# Recognition of Sm D1 by an antibody Fv

The target was the Sm domain of the probable small nuclear ribonucleoprotein Sm D1 from Caenorhabditis elegans.

Target sequence: KLVRFLMKLSHETVNIELKNGTQVSGTIMGVDVAMNTHLRAVSMTVKNKEPVKLDTLSIRGNNIRYIILPDPL

Starting Fv, with heavy (HC) and light (LC) chains each numbered sequentially: VH: QVQLVQSGAEVKKPGASVKVSCKASGYGLTLIIINWVRQAPGQGLEWMGEIHFLNGDTYYDEKFQGRVTMTRDTSISTAYMELSRLRSDDTAVYYCARNWMLSKPQFLYWGQGTTVTVSS VL: DIQMTQSPSFLSASVGDRVTITCRASQSISNWLAWYQQKPEKAPKRLIYKISNLSSGVPSRFSGSGSGTEFTLTISSLQPEDFATYYCQQSSSSSVTFGQGTKLEIK

In silico complex, binder last:
């Protein structure tokens, strides 16, 4: 049930807020049940710094505070 | 059906602690975030903090840092809020409210509230 | 912290009136703004989320608008059951803050 829901997030463009306030936007390639999240086409903004573009980024689930979808679920 | 059911009213003396429970039911409980909001008599709403059911992570408003502890027991789907060193101005109704990890907090579901009275 | 200031704090109006309540943020916020209705001795009820979306079961006479630092809740034709206190709430920052409330009384 949870796994099926998380698989629906593949190919979604999201904004992820990390515990430290870092904002990451990108397109989800995969999410697992521990919320480890793999992204492509990434823009990452560390608090008080300029945005950085990345081709890919992997985020450990324990660093994630929120995964914000662009549309209401 | 989503519900939040809180423990009953408490009367405490200054200096004591109180622990309020909030039992969650419904779907998707792994990703829920339980928030605690209080309201003193005749006053507005005051957010105290949140706890994530996934891993137990907490975030407290600075006003309560050092006095509040939030915990959860996933086996019984229950969150707890403990407030220590109580003062008379901690007299309030304490609500739990939920959001989930895929959205920032905008609380559709609220518990019924728990009245905590602190008096000498 | 982002402070939320509502105006007016108190409002008296007649059934059928159009009512507008304003919420101002101390700094610009994104679209994470909600409106709640609270009746005496009851938990708050969410009316509006993300500035302008009605929660399920909320009458269409309620609407929300705004951006940046200024947001409004409008009741297009006030009904007797709308007597309540109304709160705005932001969650754009790492903390959640509520406005101080607007008490609406029906004449």
């Amino acid at each position: 049930k949870l796994v099926r829901f998380l698989m629906k997030l593949s190919h979604e463009t999201v904004n992820i807020e990390l515990k430290n306030g870092t904002q990451v936007s990108g397109t989800i390639m995969g999410v697992d049940v521990a919320m480890n999240t793999h992204l492509r086409a990434v823009s990452m903004t560390v608090k008080n710094k300029e945005p950085v573009k990345l081709d890919t980024l992997s985020i450990r689930g324990n660093n994630i505070r929120y995964i914000i979808l662009p549309d209401p679920l | 059906q989503v519900q939040l059911v809180q423990s009953g009213a408490e009367v405490k003396k200054p200096g004591a602690s109180v622990k309020v429970s909030c039992k969650a039911s419904g779907y998707g409980l792994t990703l829920i975030i339980i928030n605690w909001v209080r309201q003193a008599p005749g006053q507005g709403l005051e957010w105290m903090g949140e706890i994530h059911f996934l891993n137990g992570d907490t975030y407290y408003d600075e006003k309560f840092q050092g006095r509040v502890t939030m915990t959860r027991d996933t086996s019984i789907s229950t969150a707890y809020m403990e407030l220590s060193r109580l003062r008379s101005d901690d007299t309030a109704v304490y609500y739990c409210a939920r959001n989930w990890m895929l959205s920032k907090p905008q609380f559709l579901y609220w518990g019924q509230g728990t009245t905590v009275t602190v008096s000498s | 912290d982002i402070q939320m200031t509502q105006s007016p704090s108190f409002l008296s109006a007649s059934v059928g009136d159009r009512v507008t309540i304003t919420c101002r943020a101390s700094q610009s916020i994104s679209n994470w703004l909600a409106w709640y209705q609270q009746k005496p001795e009851k938990a708050p009820k969410r009316l509006i989320y993300k500035i302008s979306n009605l929660s399920s079961g909320v009458p269409s006479r309620f609407s929300g608008s705004g951006s940046g630092t200024e947001f409004t809740l409008t009741i297009s034709s006030l009904q007797p059951e709308d007597f309540a206190t109304y709160y705005c709430q932001q969650s754009s920052s790492s903390s959640v803050t509520f406005g101080q409330g607007t008490k609406l009384e029906i004449k």

All complexes were computed models, and all binding outcomes were predicted from them rather than measured.

## The light chain and the surface around target Tyr66

The first candidate changed LC lysine 50 to tyrosine. Engineered into the parent sequence, meaning the best design so far, the replacement greatly loosened predicted binding. The lysine had only grazed target Pro70, which did little to explain why the candidate could not be placed reliably on the target. It was discarded.

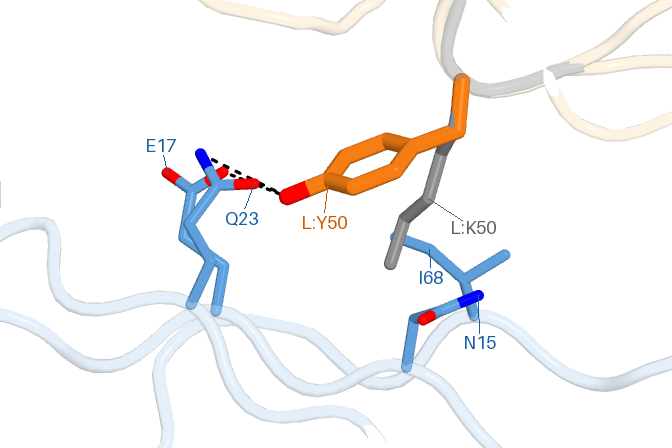
LC lysine 50 to tyrosine, with the old side chain gray, the new one orange, and target Asn15, Glu17, Gln23 and Ile68 blue. In every panel, a dashed line is a polar contact in that particular model; a bond that most other predictions lack is treated as absent in the text.

With LC serine 94 changed to asparagine, predicted binding was roughly maintained, and the parent sequence stood. Both residues hydrogen-bonded to target Arg65 through their own backbone, which probably made the side chain less important.

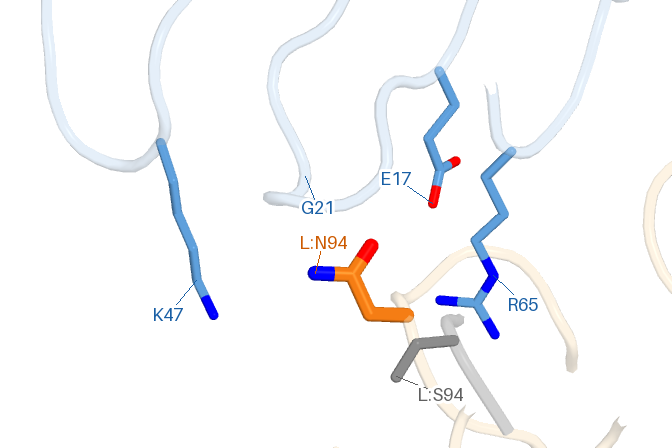
LC serine 94 to asparagine, with target Glu17, Gly21, Lys47 and Arg65.

In the candidate combining HC serine 103 to valine, HC proline 105 to tyrosine and LC tryptophan 32 to phenylalanine, modelled recognition was poorer than in the parent sequence. The proline had rested against target Tyr66 and the tryptophan against target Ile68. No dependable binding mode emerged, and the set was dropped without any one replacement being singled out.

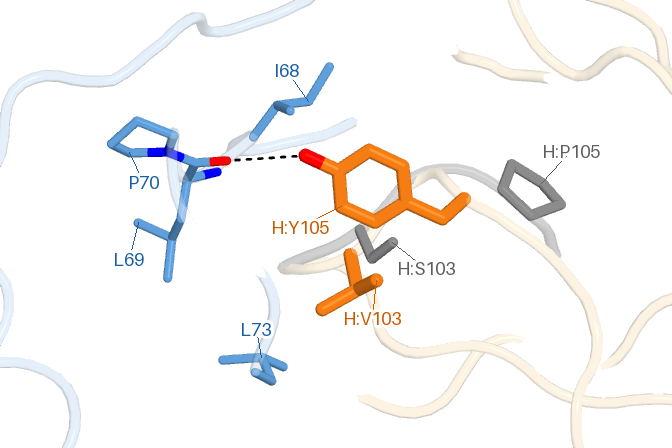
HC proline 105 to tyrosine and serine 103 to valine, with target Ile68, Leu69, Pro70 and Leu73.

For HC glutamate 50 to tyrosine with HC methionine 101 to tyrosine, computed affinity was far lower than that of the parent sequence, which was retained. The glutamate had formed a salt bridge with target Arg65 and a hydrogen bond with target Tyr66, while the methionine lay against target Ile64 and Arg65. Lost charge pairing or added bulk could have explained the candidate's uncertain placement.

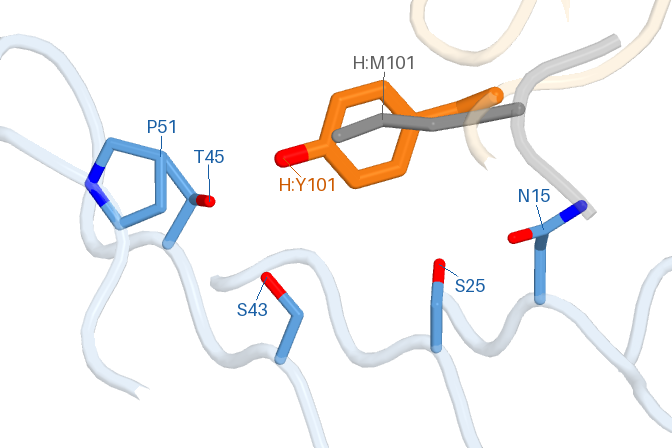
HC methionine 101 to tyrosine, with target Asn15, Ser25, Ser43, Thr45 and Pro51.

As a result of HC tyrosine 27 to glutamate, isoleucine 33 to methionine and serine 103 to arginine, predicted affinity decreased. The glutamate paired with target Lys1, the methionine kept contact with target Tyr66, and the arginine hydrogen-bonded to the backbone of target Leu73. However, HC Thr30, His52 and Leu54 lost their respective contacts with target Leu2, Arg65 and Met35. The new polar links apparently did not repay that packing, and none of the replacements was kept.

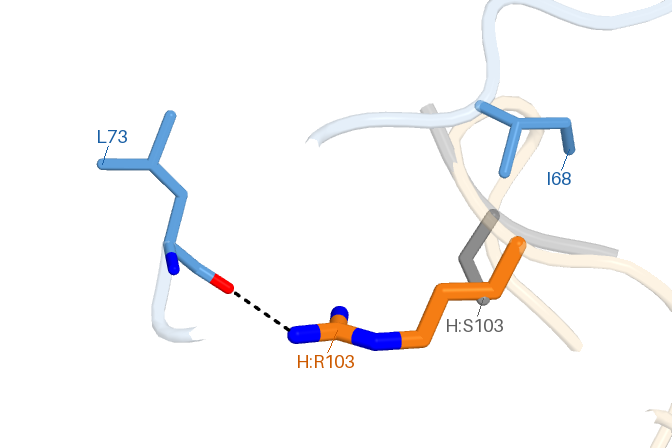
HC serine 103 to arginine, with target Ile68 and Leu73.

## The heavy-chain loops from target Leu2 to Glu17

Engineered into the parent sequence, HC methionine 101 to isoleucine left predicted binding about the same and was not adopted. Side-chain packing moved from target Ile64 and Arg65 to target Met35. The backbone hydrogen bond to target Ile67 survived, suggesting that either hydrophobic residue could support this main-chain pairing.

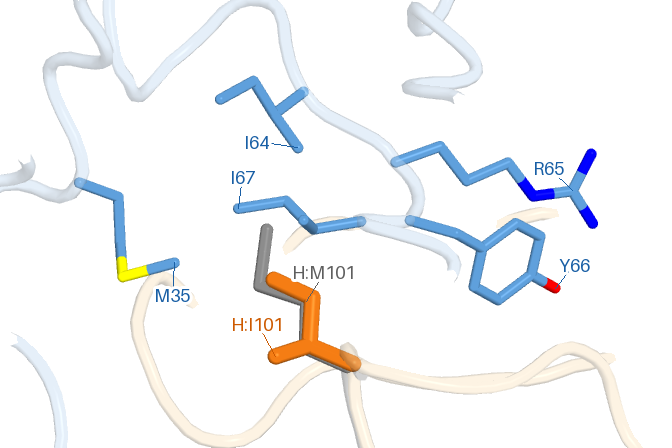
HC methionine 101 to isoleucine, with target Met35 and Ile64 through Ile67.

With HC leucine 31 changed to glutamate, binding was expected to stay much the same, and the parent sequence remained. Glutamate still leaned on target Leu2 and added a hydrogen bond to its backbone. Other contacts formed around that residue, perhaps offset by lost packing of HC Ile33 on target Tyr66 and HC Leu54 on target Met35.

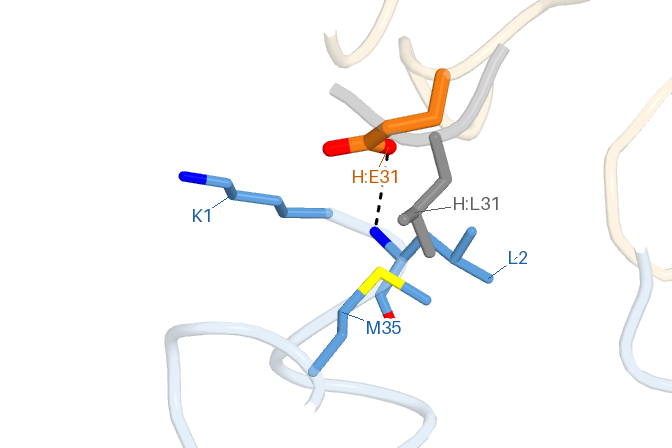
HC leucine 31 to glutamate, with target Lys1, Leu2 and Met35.

In the candidate carrying HC histidine 52 to asparagine and HC leucine 54 to glutamine, modelled recognition was probably poorer, and the pair was set aside. Asparagine did not reproduce the histidine's contact with target Arg65, while glutamine gave up target Met35 and merely brushed target Leu2. The amides seemed poor substitutes for these packing surfaces.

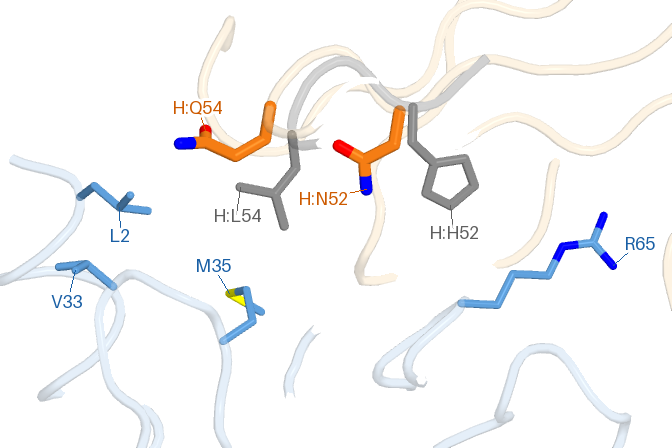
HC histidine 52 to asparagine and leucine 54 to glutamine, with target Leu2, Val33, Met35 and Arg65.

For HC lysine 104 to valine, computed affinity was lower, so lysine stayed. It had paired its charge with target Glu17 while lying along target Tyr66 and Ile68. Valine offered neither charge nor reach, a plausible reason why the model found no convincing orientation.

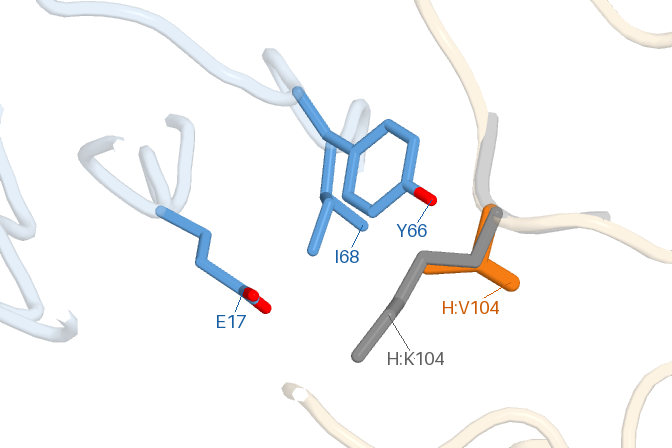
HC lysine 104 to valine, with target Glu17, Tyr66 and Ile68.

As a result of HC histidine 52 to glutamine, predicted affinity fell sharply, and the candidate was rejected. Histidine had lain against target Arg65, whereas glutamine gave no reliable complex. Together with the asparagine result, this suggested that the flat ring supplied something an amide could not.

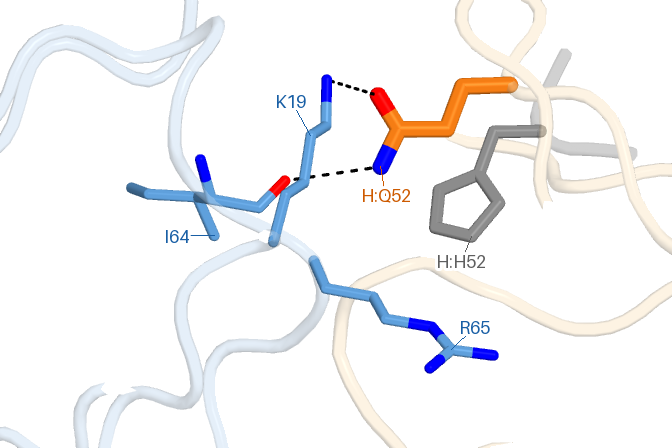
HC histidine 52 to glutamine, with target Lys19, Ile64 and Arg65.

## The third heavy-chain loop and its surroundings

Engineered together into the parent sequence, HC methionine 101 to isoleucine, leucine 102 to phenylalanine and serine 103 to threonine tightened predicted binding, and all three were carried forward. The leucine had touched target Phe5, Ile67 and Leu73; phenylalanine reached target Phe5, Leu9, Met35, Ile67 and Leu69. Isoleucine kept the backbone bond to target Ile67, and threonine made only glancing contact. Fuller coverage of the hydrophobic patch between helix and strands was a likely explanation, although phenylalanine was not tested alone.

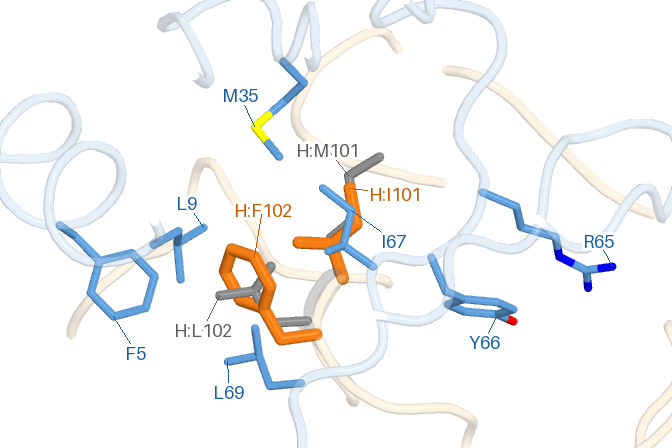
HC leucine 102 to phenylalanine and methionine 101 to isoleucine, with target residues including Phe5, Leu9, Met35, Ile67 and Leu69.

With HC asparagine 55 to histidine and HC lysine 104 to phenylalanine applied, predicted binding was reduced, and neither was kept. The Fv sat differently, with the histidine on target Asn20 and the phenylalanine against target Asn36, Ser58, Ile59 and Arg60. Losing the salt bridge to target Glu17 may have released the earlier orientation.

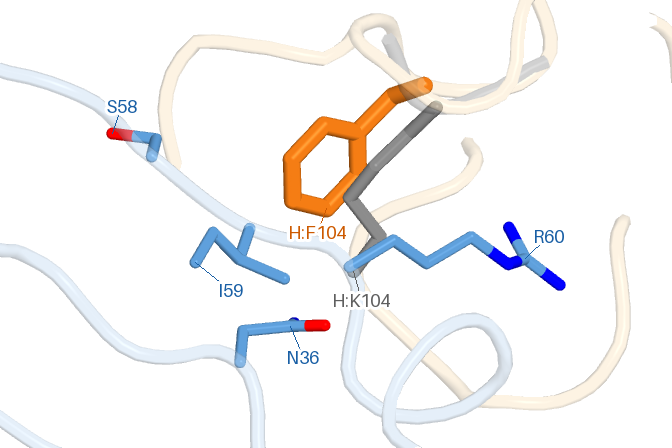
HC lysine 104 to phenylalanine, with target Asn36, Ser58, Ile59 and Arg60.

In the candidate joining HC phenylalanine 102 to leucine with LC tryptophan 32 to tyrosine, modelled recognition was far poorer than in the parent sequence, which stood. Both side chains shrank, one at the hydrophobic patch and one at target Ile68, and the Fv's position became uncertain. Leucine had supported a defined complex earlier, so the loss of tryptophan, or the combination, was suspect.

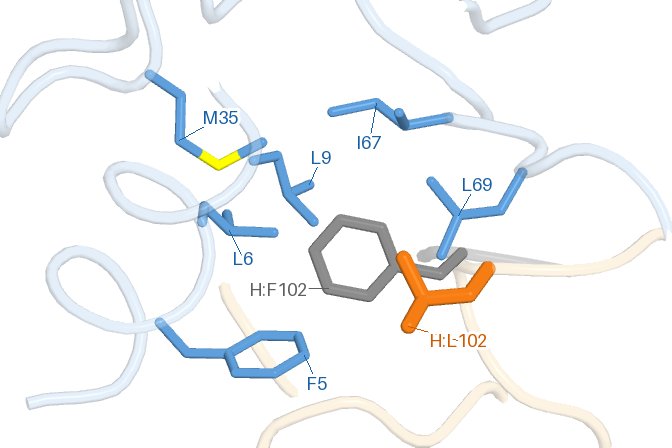
HC phenylalanine 102 to leucine, with target Phe5, Leu6, Leu9, Met35, Ile67 and Leu69.

For HC lysine 104 to methionine with LC asparagine 53 to valine, computed affinity was much lower, and both were discarded. No trustworthy arrangement was found. The asparagine had made no lasting target contact, while methionine approximated lysine's length without its charge. This again pointed to the bridge with target Glu17, though an effect of the valine was not excluded.

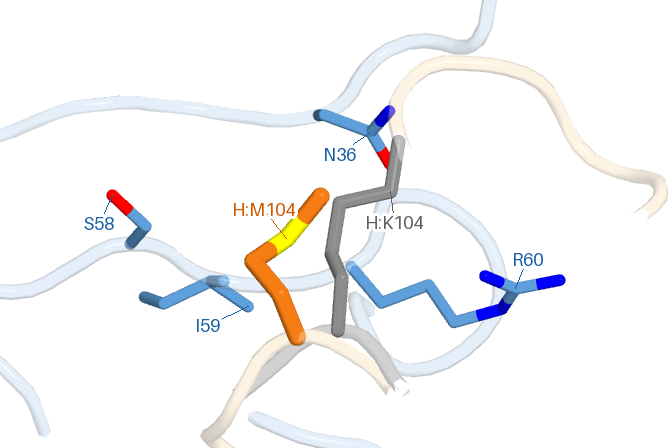
HC lysine 104 to methionine, with target Asn36, Ser58, Ile59 and Arg60.

As a result of HC leucine 108 to lysine and LC asparagine 31 to lysine, predicted affinity increased, and the candidate became the parent sequence. Neither original residue had steadily touched the target. HC Lys108 did not either, and LC Lys31 only skimmed target Ile68, so the contacts left the gain unexplained.

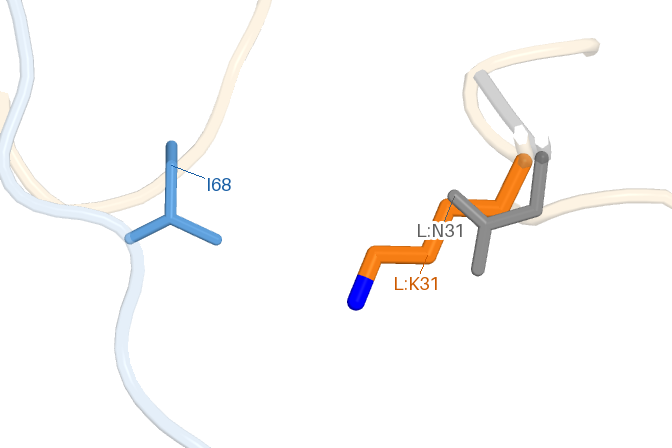
LC asparagine 31 to lysine, with target Ile68.

Engineered into this parent sequence, HC isoleucine 101 to phenylalanine, HC phenylalanine 102 to leucine and LC serine 94 to asparagine loosened predicted binding and were dropped. HC Phe101 spread over target Met35 and Ile64 through Ile67, and the backbone bonds at HC 101 and LC 94 persisted. HC Leu102, however, lacked the ring's contacts with target Leu9, Met35 and Leu69. Extra packing next door apparently could not compensate.

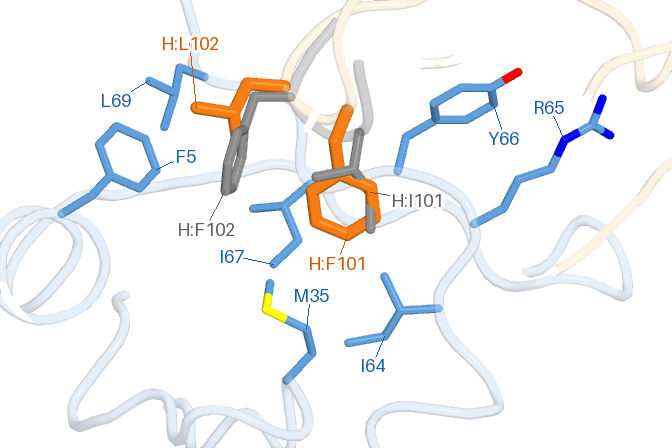
HC isoleucine 101 to phenylalanine and phenylalanine 102 to leucine, with target Phe5, Met35, Ile64 through Ile67, and Leu69.

## The second heavy-chain loop

With HC aspartate 57 changed to asparagine, predicted binding was enhanced, and the replacement was carried forward. A salt bridge to target Lys19 gave way to a hydrogen bond with the backbone of target Asn62. Elsewhere, HC Ile101 gained contact with target Ile64, and LC Lys31 paired with target Asp71. An amide can donate hydrogen bonds and costs less to desolvate than a carboxylate, either of which may have helped.

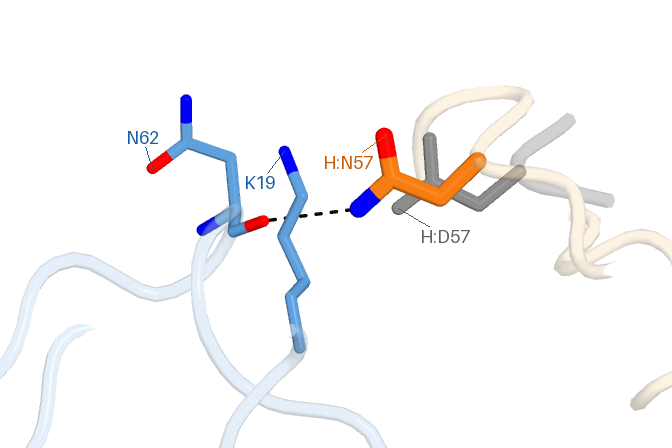
HC aspartate 57 to asparagine, with target Lys19 and Asn62.

In the candidate with HC leucine 54 to phenylalanine and LC serine 94 to asparagine, modelled recognition was about equal to that of the parent sequence, which was kept. The ring held target Met35 and added target Ala34, while the asparagine preserved the backbone bond to target Arg65. Packing lost at HC Thr30, Leu31 and Ile101 may have cancelled the gains.

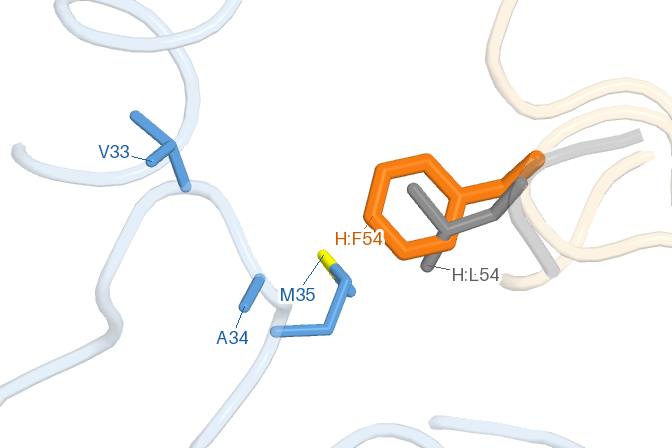
HC leucine 54 to phenylalanine, with target Val33, Ala34 and Met35.

## The interface as a whole

The best design differed from the start by HC Asn57, Ile101, Phe102, Thr103 and Lys108, and by LC Lys31. Its interface was modelled with confidence, and its predicted binding was far better than that of the starting Fv.

Final Fv: VH: QVQLVQSGAEVKKPGASVKVSCKASGYGLTLIIINWVRQAPGQGLEWMGEIHFLNGNTYYDEKFQGRVTMTRDTSISTAYMELSRLRSDDTAVYYCARNWIFTKPQFKYWGQGTTVTVSS VL: DIQMTQSPSFLSASVGDRVTITCRASQSISKWLAWYQQKPEKAPKRLIYKISNLSSGVPSRFSGSGSGTEFTLTISSLQPEDFATYYCQQSSSSSVTFGQGTKLEIK

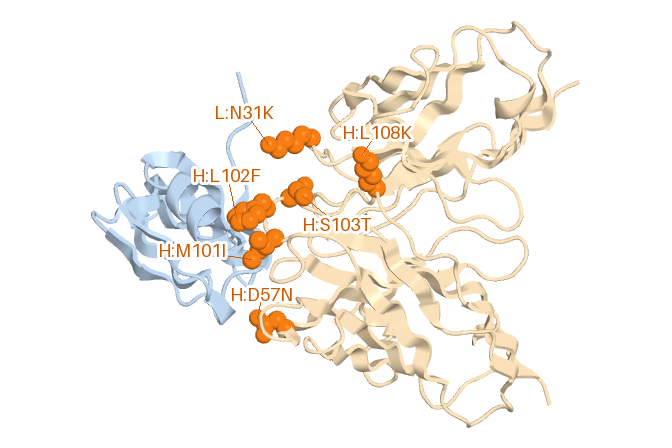
The whole final complex, with the target pale blue, the binder pale orange and side chains that differ from the start as orange spheres.

The predictions favored a third heavy-chain loop that paired with the backbone of target Ile67 through HC 101, where isoleucine or methionine served. Beside it, the better designs set HC Phe102 on the hydrophobic patch of target Phe5, Leu9, Met35, Ile67 and Leu69. Complementary charges accompanied this packing: HC Lys104 met target Glu17, HC Glu50 met target Arg65, and LC Lys31 and Lys50 met target Asp71. The models also preferred histidine at HC 52 against target Arg65, a neutral amide at HC 57 and, less certainly, tryptophan at LC 32 over target Ile68.

HC 31 and LC 94 tolerated the replacements tried. The predictions argued against removing the charge at HC 104, putting an amide at HC 52 or placing tyrosine at LC 50. On the evidence of combined replacements only, they also disfavored smaller residues at HC 102 and LC 32, and paired tyrosines at HC 50 and 101. Added contacts offered little predicted benefit when established packing was lost in exchange.